Biochemist: What are we starting from, and how does it sit?

Structural biologist: An 89-residue minibinder against a phage integrase family protein from Prevotellaceae, possibly a single domain of it. The structures and binding effects are all computed, not measured, and may be mistaken.

Biochemist: The target sequence is: MKQEYHEYRTSNALEWDTMLSLVRKLYRDGDYRMSLLIGCGAFFGLRISDTLSLTWSMLLNDDKFVIYEKKTNKRRVVKINKGFQKHIKDCYDALHITNEDEKCFLSRKKMVYSTQRINILLKEIKKNYNLKIEHFSTHSLRKCWALKVYKESGNDASLALQKLSLMMNHASVSVTRTYLGITESQLLDTYDLLDF

The starting binder is: QSEEEEEILEALRELFKILKEMAPEVIKQIAEVKDKIEDLINTPSYEDMTPEQKEELEDLLEEFDDLMGDLEIILDLMKLVKEDMEARQ

Structural biologist: Two binder helices make the contacts. On helix 1, L15 and L19 rest against target L161, and M22 against S165. On helix 2, D70 forms salt bridges with target R47 and R142, while E72 and D76 pair with K143. Farther along, binder L77, L80, V81 and D84 gather around target Y150.

Biochemist: Which way does D65->S, on helix 2, shift predicted affinity?

Structural biologist: Upward; it likely rises. Serine keeps the aspartate's hydrogen bonds to target H139 but gives up its packing there. The pose shifts, binder D66 settles against H139, and E62 gains a hydrogen bond to target T115. The smaller side chain may let the helix seat better. This becomes the baseline.

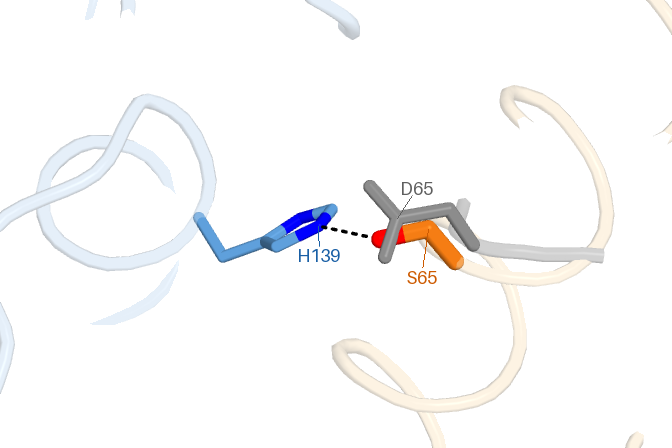
D65->S beside target H139, with the old side chain gray, the new one orange and target residues blue. Throughout, dashed lines are the polar contacts of just the one model drawn; a bond that most other predictions lack is treated as absent in the text.

Biochemist: How does L12->H, on helix 1, stack up against that baseline?

Structural biologist: Ahead of it in predicted binding, so it stays. The leucine has no steady target contact, and histidine only grazes target Y150, while binder E63 loses its packing against target K71. These contacts don't explain the gain.

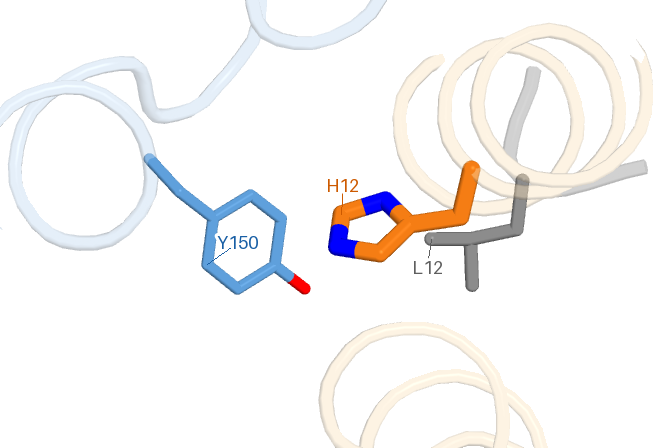
L12->H with target Y150.

Biochemist: Suppose I say I73->T would impair recognition. True?

Structural biologist: True, as predicted, and the baseline stands. Isoleucine, in the middle of helix 2, lies against target R142, K143 and M168; threonine reaches only K143. Binder E62 and E63 gain packing and E14 loses some, but the lost nonpolar cover probably matters more in this setting.

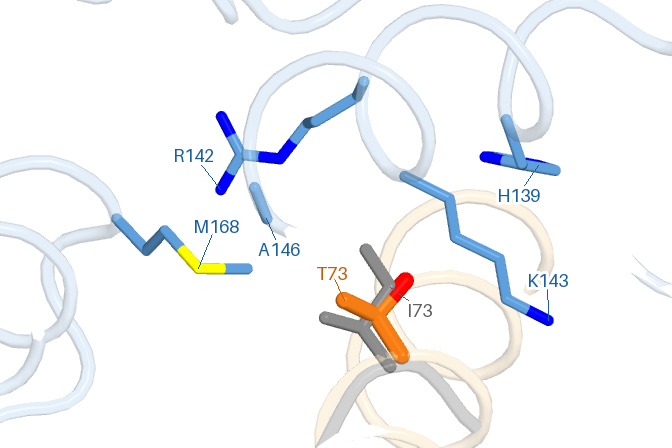
I73->T among target H139, R142, K143, A146 and M168.

Biochemist: Does the binder bind better with V81->P?

Structural biologist: No, it is predicted to be far worse, so we discard it. Valine sits against target Y150, whereas the proline variant cannot be placed reliably on the target. Proline lacks a backbone amide hydrogen and may disrupt helix 2.

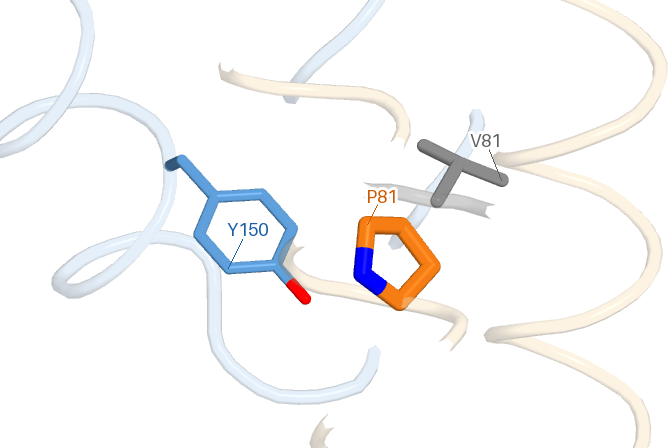
V81->P next to target Y150.

Biochemist: In which direction does E63->R move affinity?

Structural biologist: Downward; it likely drops, and E63 stays. This helix 2 glutamate only brushes target K71. Arginine brings a positive charge near target R47, and the backbone hydrogen bond between binder D59 and K71 disappears. Repulsion is a plausible cause.

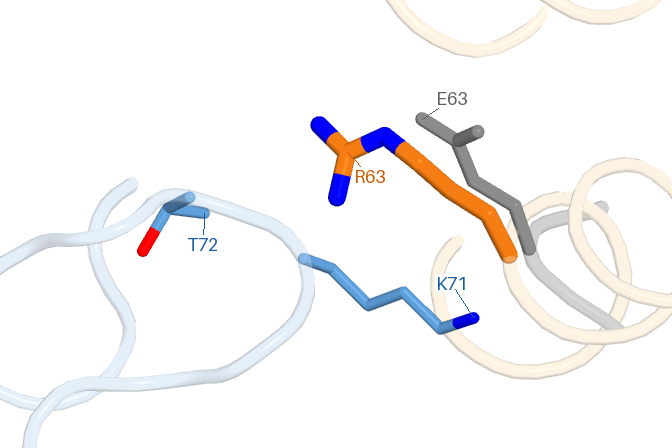
E63->R with target K71 and T72.

Biochemist: How does V26->K compare with the baseline?

Structural biologist: Roughly level in the prediction, and it isn't adopted. The helix 1 valine touches target H170, while lysine ends up near the like charge of R47. The pose shifts, and binder E14 and L15 lose packing around target S158. The contacts don't show why this costs so little.

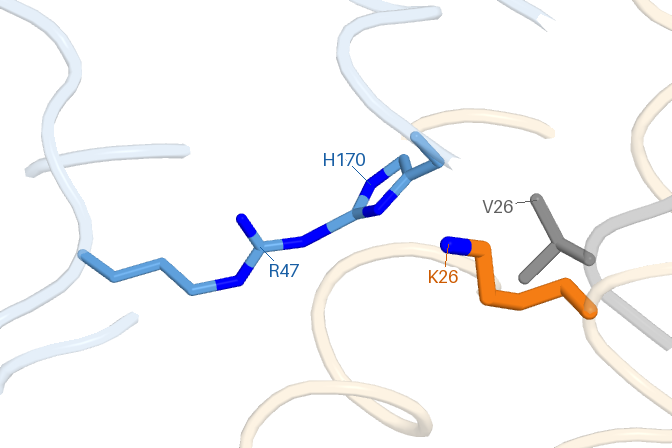
V26->K with target R47 and H170.

Biochemist: Would it be true to say that E62->R impairs recognition?

Structural biologist: True, and severely in the model, so E62 stays. Arginine keeps the glutamate's hydrogen bond to target T115 and even adds packing, but the D59 bond to target K71 is lost again. I suspect this stretch of helix 2 needs to stay acidic near that lysine.

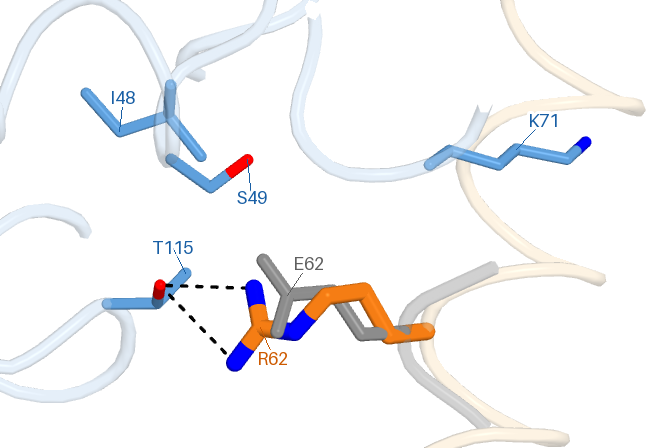
E62->R among target I48, S49, K71 and T115.

Biochemist: Is binding better with M22->W/E72->D?

Structural biologist: Yes, predicted better, and both enter the baseline. Methionine touches target S165, and the larger tryptophan extends to M168 too. The shorter acid at 72 keeps its salt bridge with target K143 and adds packing. Binder E14 loses contact with target S158, V26 with H170, and D70 drops its hydrogen bond to H170. Broader burial may outweigh those losses, but neither mutation can be credited alone.

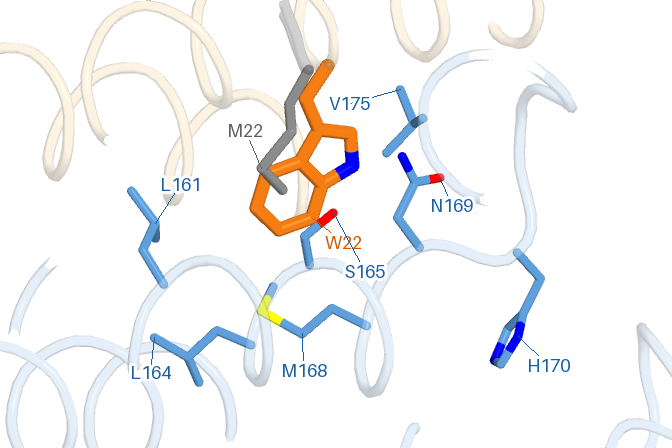
M22->W near target L161, L164, S165, M168 and H170.

Biochemist: Which way does V81->T push affinity?

Structural biologist: Neither way; it is likely unchanged, and valine stays. Threonine is similar in shape but more polar, and the contact with target Y150 becomes faint. Binder E4 gains a hydrogen bond to target N155, which may compensate.

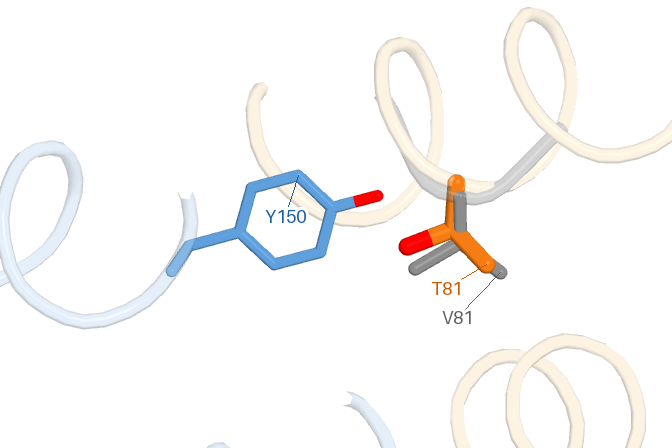
V81->T beside target Y150.

Biochemist: Where does E25->K/D70->Q stand against the baseline?

Structural biologist: Far behind in predicted binding, so neither is kept. On helix 1, lysine touches target S172 just as glutamate does. Neutral glutamine at 70 loses the salt bridges to target R47 and R142, and only skims R47, M168 and H170. That lost pairing is the likelier cause, though this round doesn't separate the mutations.

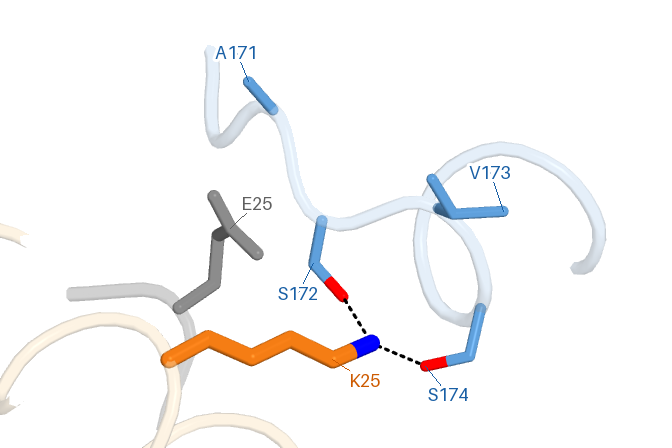
E25->K by target A171, S172, V173 and S174.

Biochemist: True or false: I73->T/R88->H would impair recognition?

Structural biologist: False; recognition is predicted to improve, and both carry forward. Threonine gives up isoleucine's contacts with target R142, A146 and M168, keeps K143, and this time hydrogen-bonds to H139. Neither residue at 88, near the end of helix 2, contacts the target steadily. Binder I18, W22 and L80 gain packing against target S158, L164 and K151 respectively, while I8 leaves target N155 and D66 loses a salt bridge to R47.

Threonine alone is unfavorable in round three, but W22 and D72 are now present, and W22 may cover M168 in isoleucine's place. We can't separate that background from the effect of H88.

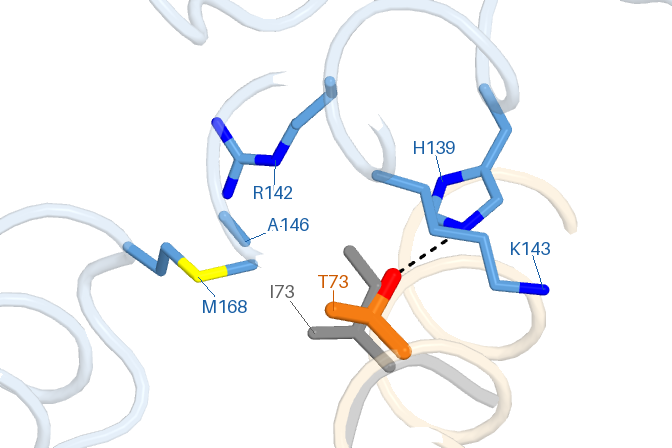
I73->T with target H139, R142, K143, A146 and M168.

Biochemist: Does D84->K give better binding?

Structural biologist: No, the prediction is worse, and D84 stays. The aspartate, late in helix 2, hydrogen-bonds to target Y150, while lysine merely grazes Y150 and G154. A carboxylate can accept a bond from the tyrosine hydroxyl and a charged lysine cannot, which may explain the loss.

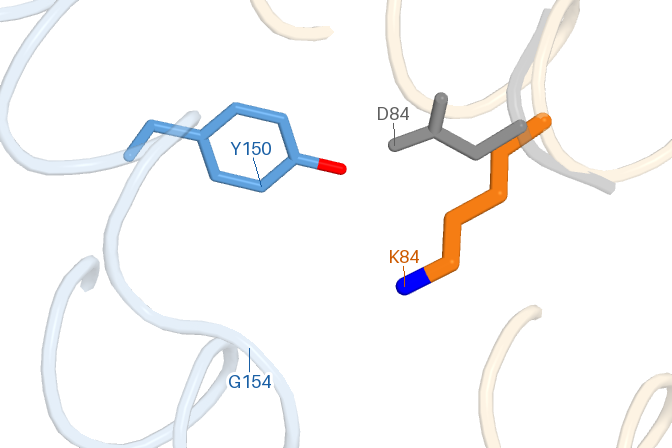
D84->K with target Y150 and G154.

Biochemist: In which direction does E25->A/V81->T take affinity?

Structural biologist: Downward; it likely drops sharply, so the baseline holds. Alanine keeps little of glutamate's contact with target S172, and threonine replaces valine's packing against target Y150 with a hydrogen bond. New contacts from binder E21 to target S174 and from Q29 to H170 don't rescue it. This round alone can't assign the loss.

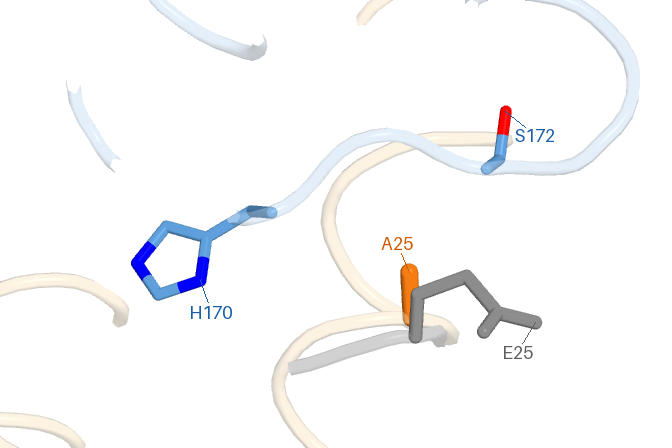
E25->A near target H170 and S172.

Biochemist: How does V81->T by itself stack up against this baseline?

Structural biologist: Far behind, as modelled, so valine remains. Threonine again trades packing for a hydrogen bond to target Y150, and binder D66 loses its packing against target R47. This mutation could therefore account for the previous round without E25->A. Since it is neutral before T73 and H88 arrive, the nonpolar contact may matter more in this background.

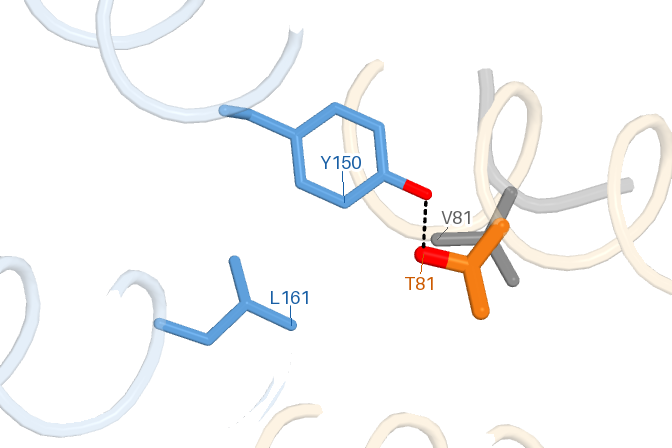
V81->T with target Y150 and L161.

Biochemist: Say D66->S would impair recognition. True?

Structural biologist: True, and the predicted loss is large, so D66 stays. The aspartate lies against target R47 and forms a salt bridge with K71. Serine offers only a hydrogen bond to R47, probably a poor substitute for a negative charge between basic side chains.

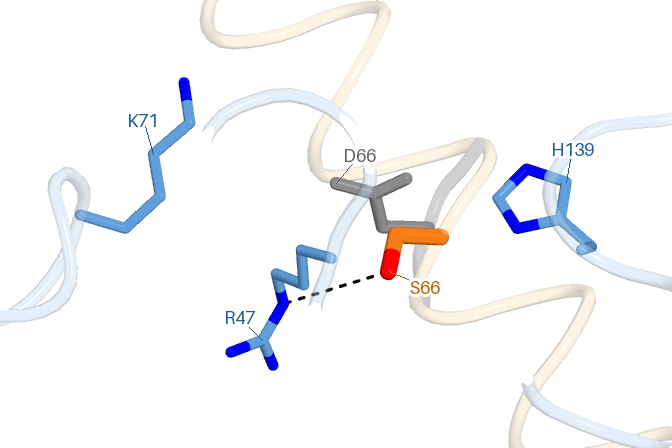
D66->S among target R47, K71 and H139.

Biochemist: Which design comes out best overall?

Structural biologist: The one from round eleven, carrying L12->H/M22->W/D65->S/E72->D/I73->T/R88->H. It is predicted to bind far better than the start, and its interface is modelled with confidence.

Its sequence is: QSEEEEEILEAHRELFKILKEWAPEVIKQIAEVKDKIEDLINTPSYEDMTPEQKEELEDLLEEFSDLMGDLDTILDLMKLVKEDMEAHQ

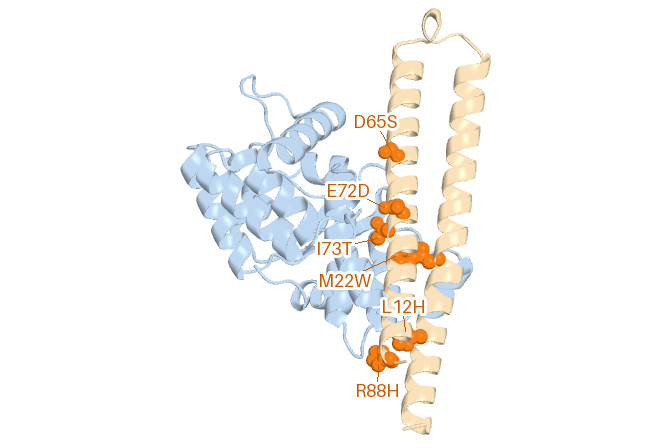
The final complex, with the target pale blue, the binder pale orange and side chains that differ from the start as orange spheres.

Biochemist: So what does this target want from a binder?

Structural biologist: The predictions favor an acidic face on helix 2: E62 at target T115, D66 at R47 and K71, D70 at R47 and R142, and D72 and D76 at K143. Around target Y150 they favor nonpolar L77, L80 and V81, with a hydrogen-bond acceptor at 84. On helix 1, the best model has L15 and L19 against target L161 and a bulky W22 spanning L164, S165, M168 and H170, though several of these positions are never varied alone.

Serine suits binder position 65 and histidine 12, while threonine at 73 is favored only in combination. The predictions argue against positive charges at 62, 63 or 84, removing the acid at 66 and probably 70, and proline or, in the best design, threonine at 81.